# Nanobody changes at the surface of a peptidase dimerization domain

The target is a peptidase dimerization domain-containing protein from Bacillaceae.

Target sequence: MQATFKFKGRSSHAAASPHLGRSALDAVELMNIVVNYMREHMIDEARVHYAITNSGGFSPNVVQAEAEVMYLIRAPKPSQVKELVERVVKIAKGAALMTET

Starting nanobody, numbered sequentially along the chain: QVKLEESGGGSVQTGGSLRLTCAASGRSFSLYTVGWFRQAPGKEREFVSGIDWLGDTAGYADSVKGRFTISRDNAKNTVDLQMNSLKPEDTAIYYCAADSAVTVSPSPSYWDYWGQGTQVTVSS

Backbone model:
Amino acid sequence: MQATFKFKGRSSHAAASPHLGRSALDAVELMNIVVNYMREHMIDEARVHYAITNSGGFSPNVVQAEAEVMYLIRAPKPSQVKELVERVVKIAKGAALMTET
Amino acid sequence: QVKLEESGGGSVQTGGSLRLTCAASGRSFSLYTVGWFRQAPGKEREFVSGIDWLGDTAGYADSVKGRFTISRDNAKNTVDLQMNSLKPEDTAIYYCAADSAVTVSPSPSYWDYWGQGTQVTVSS
Repeated sequence: MQATFKFKGRSSHAAASPHLGRSALDAVELMNIVVNYMREHMIDEARVHYAITNSGGFSPNVVQAEAEVMYLIRAPKPSQVKELVERVVKIAKGAALMTET
Repeated sequence: QVKLEESGGGSVQTGGSLRLTCAASGRSFSLYTVGWFRQAPGKEREFVSGIDWLGDTAGYADSVKGRFTISRDNAKNTVDLQMNSLKPEDTAIYYCAADSAVTVSPSPSYWDYWGQGTQVTVSS
């Protein structure tokens, strides 16, 4: 199963107004880290992989207003895939909460 | 791609109730945040309500809070908007929208997929 996760942040100039920014790329990075920890808590036959499809732009001095990651989630049975997707969605929601995105 | 179809629109008296349904085809709603928007004649499309992927978090515009309830049924692949205590100012075309965003956005420009709309008319 393929699932796309979009995060929306708040852009600002990273040096001039850092307290006003909320990075969507930070949310993507936190989500990916936690999913990597989830891999030790899956069945042996499960596979979870991802690609960052939007890192939020080319300017390091601008807080990323948008970012996107695509996940590929596989398991032998459809019910196992559904359960893994629900776990990954919870991780994504947690990442958004922690980064206020 | 996901395709969206609204139903349940119609005419009702002030104080009445309607239930709108958004049905998805092509893909499951379980991979989308779903929202309802409305557009009255001569006005911009405005946010009404939205519900996240798991149904854990729902948002409402201030003008409908306490009167409207959004819910999702992943088994039926539908999202419903229960509209109670309807007022003439609720008259509009109501649109279902879907997006892969993790959180609900009130901005129409953030949403990738839209239904064709269903008319709701509330008479005095």

The structures and outcomes described here are a structural model's predictions, plausible but not checked by experiment.

## The three binder loops

The first round makes S100D in CDR3, which is predicted to be harmful. The model cannot place the binder reliably with either serine or aspartate, so contacts offer no explanation. The starting design remains the current lead.

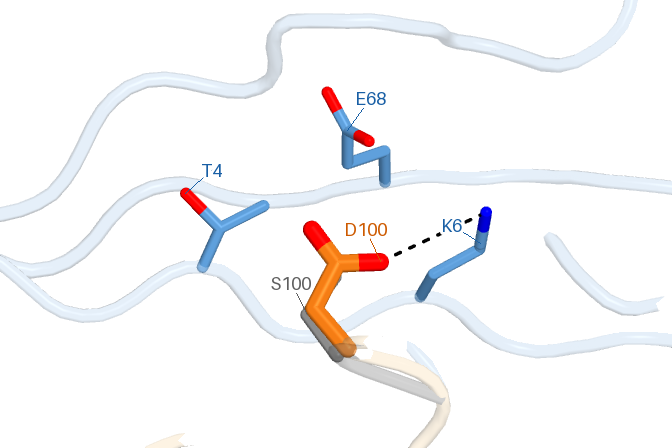
The S100D change is shown with the old side chain in gray, the new one in orange, and target residues Thr4, Lys6 and Glu68 in blue. The close-ups each come from a single predicted structure, whose polar contacts are dashed; the description keeps to bonds found in a majority of the models.

S30F, in CDR1, comes out ahead in the prediction and becomes the current lead. The binder previously had no settled position, whereas Phe30 now rests against Lys82, Val85 and Glu86 of the target. The ring may give the loop a nonpolar foothold on the helix there.

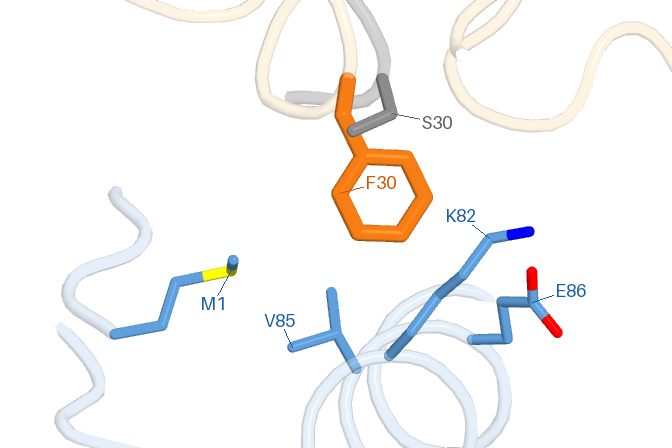
S30F is shown with target Met1, Lys82, Val85 and Glu86.

In CDR2, W53M is predicted to be advantageous and is carried forward. Like tryptophan, methionine touches target Phe5 on a strand and Val89 on the helix. It adds a hydrogen bond from its backbone to target Lys93, which binder Asp52 now also contacts. A slimmer, flexible side chain probably lets the loop settle closer.

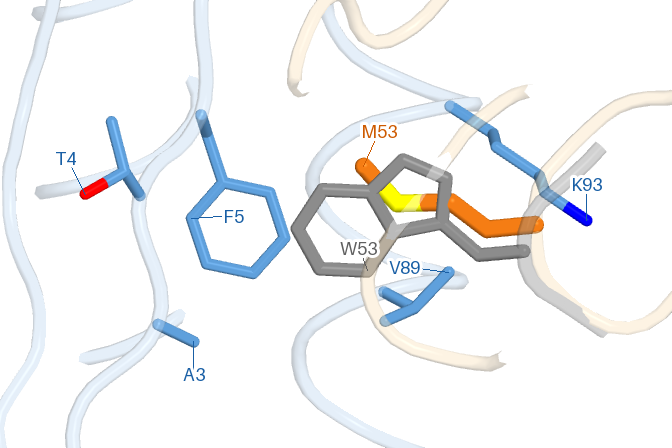
W53M is shown with target Ala3, Thr4, Phe5, Val89 and Lys93.

## CDR1 and the target helix

The next round, F30L, is predicted to be harmless but brings no gain, so phenylalanine stays. In the current lead, Phe30 lies against target Met1 and Val85, while leucine reaches only Val85. The contact with Met1 appears dispensable.

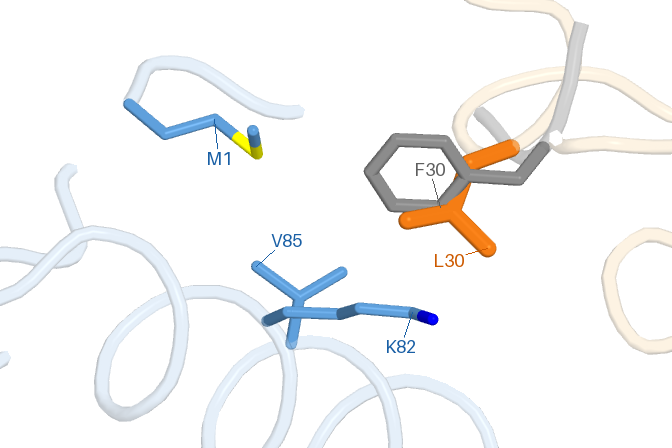
F30L is shown with target Met1, Lys82 and Val85.

Restoring the original residue with F30S leaves the prediction about level, and the current lead is unchanged. Serine gives up both Met1 and Val85 and finds no lasting contact on the target. The ring that helped earlier seems to matter little once binder Met53 is present.

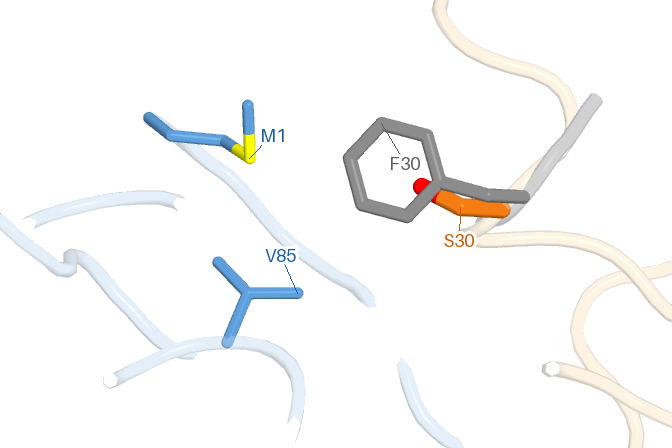
F30S is shown with target Met1 and Val85.

## CDR3 and the target strand

D99W and V102F, made together in CDR3, are predicted to be severely damaging and are dropped. In the current lead, binder Asp99 forms a salt bridge with target Lys6. Binder Val102 sits among target Phe5, Phe7, Ala92 and Lys93, and shares a backbone-to-backbone hydrogen bond with Lys6. With both aromatic residues, the binder has no reliable placement. Lost charge pairing, crowding or both could be responsible.

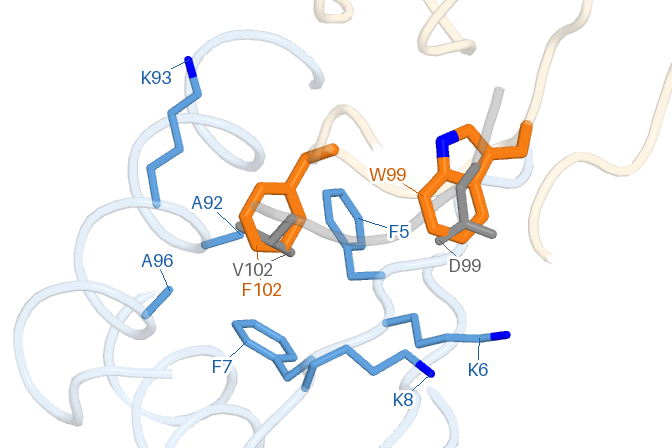
D99W and V102F are shown with target Phe5, Lys6, Phe7, Lys8, Ala92, Lys93 and Ala96.

V102W on its own comes out far behind in the prediction and is discarded. Valine's contacts between the target's strand and helix give way to an uncertain placement of the whole binder. The site probably holds a compact branched side chain but has no room for a large ring, which would also fit the previous round.

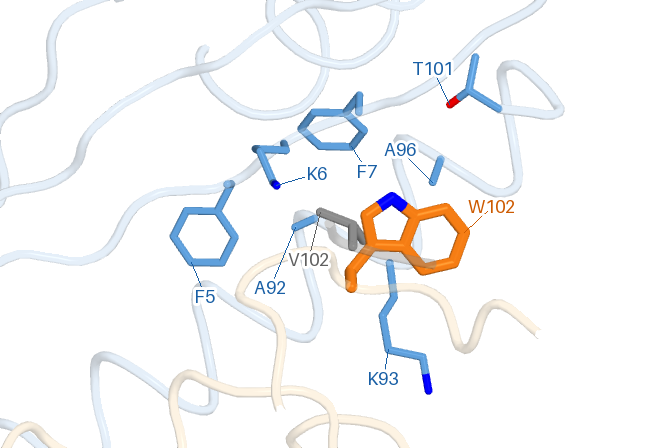
V102W is shown with target Phe5, Lys6, Phe7, Ala92, Lys93, Ala96 and Thr101.

At the neighbouring position, A101P is predicted to be very harmful and is not kept. Alanine rests against target Lys6, which proline only grazes. New contacts do not compensate: binder Phe30 reaches target Lys82, and binder Ser100 hydrogen-bonds to the backbone of target Thr4. Proline's rigid ring may distort the stretch of CDR3 that pairs with the target strand.

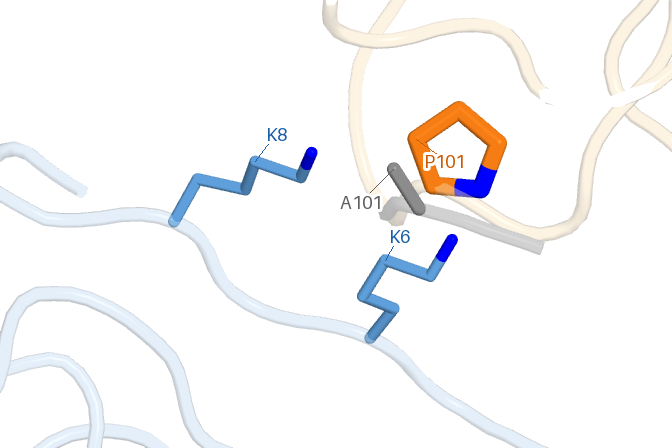
A101P is shown with target Lys6 and Lys8.

## The helix face and the target's lysines

L54Y, in CDR2, is predicted to be tolerated without benefit, so leucine stays. Tyrosine keeps leucine's contacts with target Glu86 and Val89 and adds a hydrogen bond to the Glu86 backbone. However, binder Phe30 loses touch with target Val85, and binder Asp52 no longer rests against target Lys93. The gain and losses may cancel.

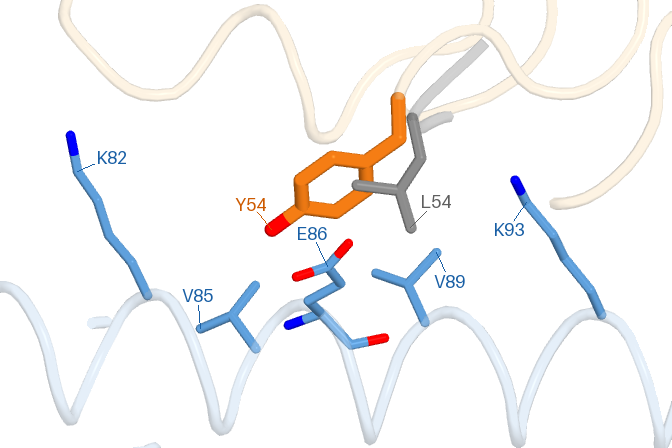
L54Y is shown with target Lys82, Val85, Glu86, Val89 and Lys93.

Pairing F30Y in CDR1 with D112Y in CDR3 makes little difference to the prediction, and neither is adopted. Tyr30 retains target Val85 but not Met1. Tyr112 gives up the aspartate's salt bridge with target Lys6 and makes no steady contact in its place. That bridge seems expendable, perhaps because binder Asp99 pairs with the same lysine.

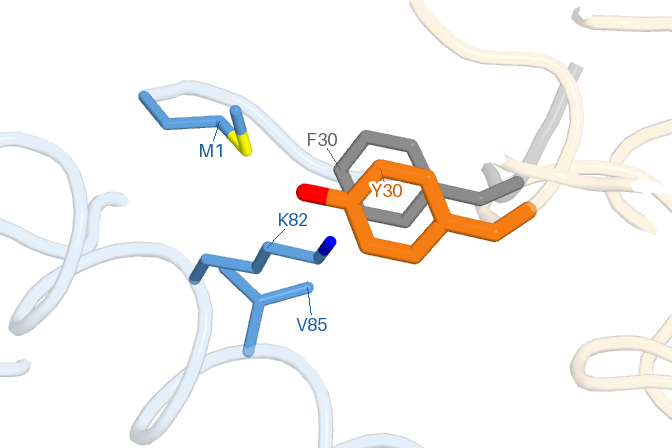
F30Y is shown with target Met1, Lys82 and Val85.

L31V in CDR1, combined with D99Y in CDR3, comes out behind in the prediction and is set aside. Val31 keeps leucine's contact with target Met1 and adds Ala3, while Tyr99 leans on target Lys6 without the salt bridge. Binder Val102 loses its backbone bond to Lys6 and its contact with target Phe7, and binder Asp52 no longer rests against target Lys93. Removing the charge may loosen CDR3, but the round does not separate the two changes.

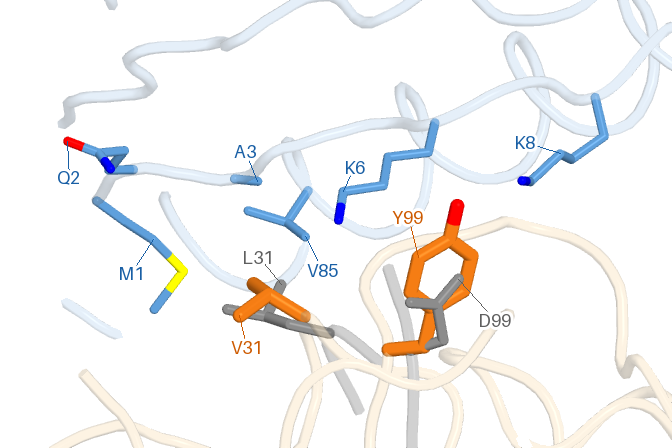
L31V and D99Y are shown with target Met1, Gln2, Ala3, Lys6, Lys8 and Val85.

S100R and Y110D, both in CDR3, are predicted to be helpful together and enter the current lead. Arg100 preserves serine's backbone pairing with target Lys6 and lies against that residue, whereas serine lay against Thr4. Asp110 keeps tyrosine's contact with target Lys8 and adds a hydrogen bond to it from its backbone. Binder Ala101 also reaches Lys8, while binder Leu31 leaves target Met1. Arginine's long chain and an acid near the lysines could each contribute, but neither is tested alone.

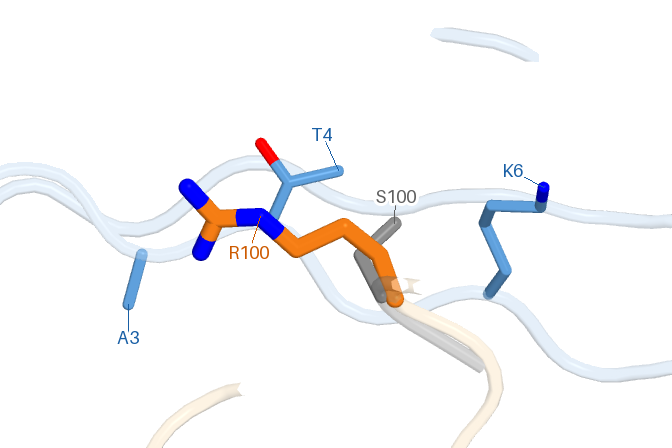
S100R is shown with target Ala3, Thr4 and Lys6.

In CDR2, D52W is predicted to be highly damaging, and aspartate is retained. Asp52 both touches target Lys93 and forms a salt bridge with it, whereas tryptophan only touches it. A bulky neutral ring is evidently a poor substitute for the charge pair, and it may also crowd the loop.

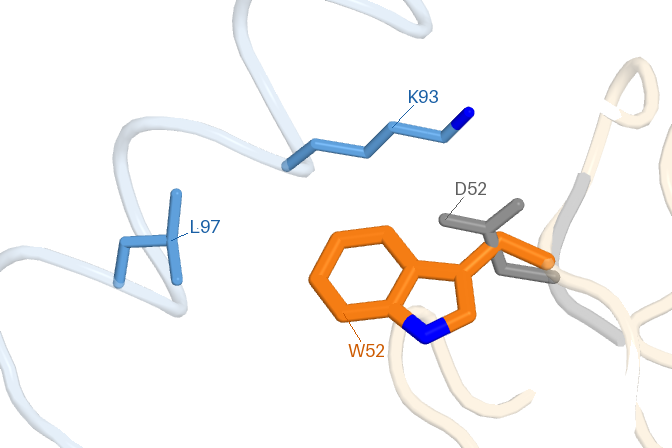
D52W is shown with target Lys93 and Leu97.

With A101I in CDR3, the design comes out ahead in the prediction and becomes the current lead. Alanine at this stage touches only target Lys8, while isoleucine spans Lys6 and Lys8. The gain comes despite the loss of two links to Lys8, a salt bridge from binder Asp99 and the backbone bond from binder Asp110. Isoleucine probably covers the lysines' nonpolar stems and, unlike proline, suits a strand-like backbone.

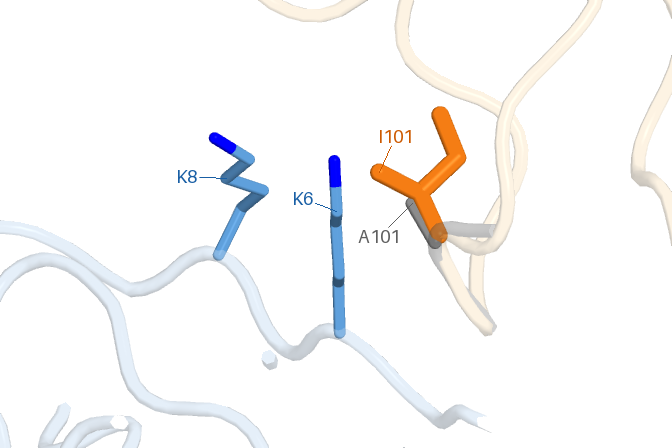
A101I is shown with target Lys6 and Lys8.

## CDR1 and CDR2 between strand and helix

L31F, in CDR1, is predicted to be harmful and is not carried forward. Leucine bridges target Ala3 and Val85, while phenylalanine exchanges Ala3 for Met1. Binder Phe30 and Leu54 gain contacts with target Lys82 and Lys90, respectively, but binder Met53 loses its backbone bond to target Lys93. The larger ring may shift both loops.

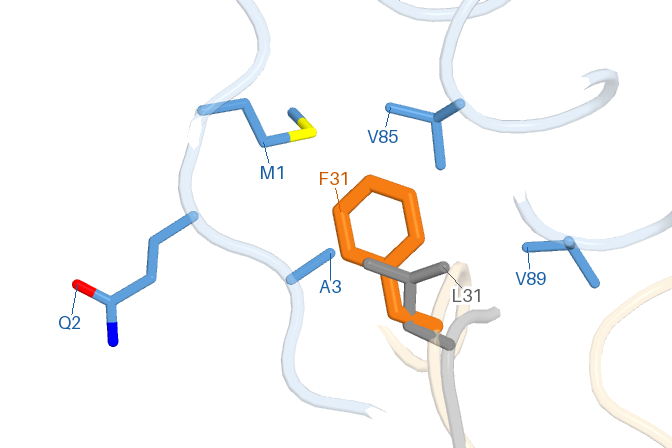
L31F is shown with target Met1, Gln2, Ala3, Val85 and Val89.

L31A also comes out behind in the prediction, so leucine stays. Alanine loses target Ala3 and only brushes Val85 and Val89. Binder Phe30 picks up target Lys82 and Glu86, and binder Leu54 picks up Lys90, but binder Arg100 no longer lies against target Lys6. With both larger and smaller residues faring worse, leucine seems well sized for this gap.

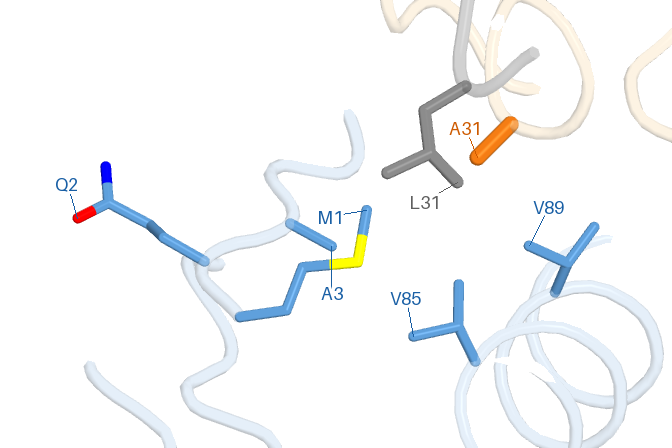
L31A is shown with target Met1, Gln2, Ala3, Val85 and Val89.

Together, M53L and D56Y in CDR2 are predicted to be damaging, and the current lead stands. Leu53 keeps target Phe5 and Val89 but loses the backbone bond to Lys93. Tyr56 trades a salt bridge with Lys93 for contacts with Val89, Lys90 and Lys93. Binder Thr57 gains a hydrogen bond to Lys93, and binder Leu31 loses target Val85. Weaker polar pairing with Lys93 is a plausible cause, though neither change can be singled out.

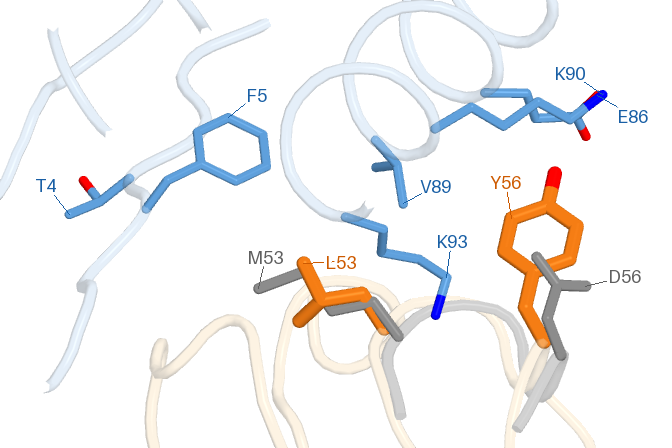
M53L and D56Y are shown with target Thr4, Phe5, Glu86, Val89, Lys90 and Lys93.

## The interface as a whole

The best design carries S30F, W53M, S100R, A101I and Y110D. It comes out far ahead of the start in the prediction, with a confidently modelled interface.

Final sequence: QVKLEESGGGSVQTGGSLRLTCAASGRSFFLYTVGWFRQAPGKEREFVSGIDMLGDTAGYADSVKGRFTISRDNAKNTVDLQMNSLKPEDTAIYYCAADRIVTVSPSPSDWDYWGQGTQVTVSS

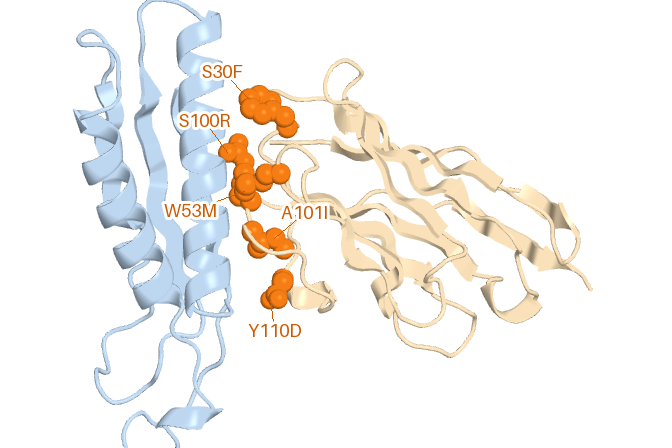
The final complex is shown with the target in pale blue, the binder in pale orange, and the side chains that differ from the start as orange spheres.

The predictions favor a CDR3 that runs along the target strand, with binder residues 100 and 102 bonded to the backbone of Lys6. Position 102 suits a compact valine and position 101 an isoleucine across target Lys6 and Lys8. Arg100 and Asp110 are supported as a pair. Between the target's strand and helix, the predictions favor flexible methionine at binder position 53 and medium-sized leucine at 31.

Acidic partners for the target's lysines are also favored. The clearest case is binder Asp52 with Lys93. Asp56 with Lys93 and Asp99 with Lys6 look worth keeping, although each is replaced only alongside another change. Binder positions 30, 54 and 112 appear more forgiving.

The predictions argue against large rings at binder positions 52 and 102, proline at 101, and either phenylalanine or alanine at 31. Aspartate at 100 is also disfavored, though it is tested only in the starting design.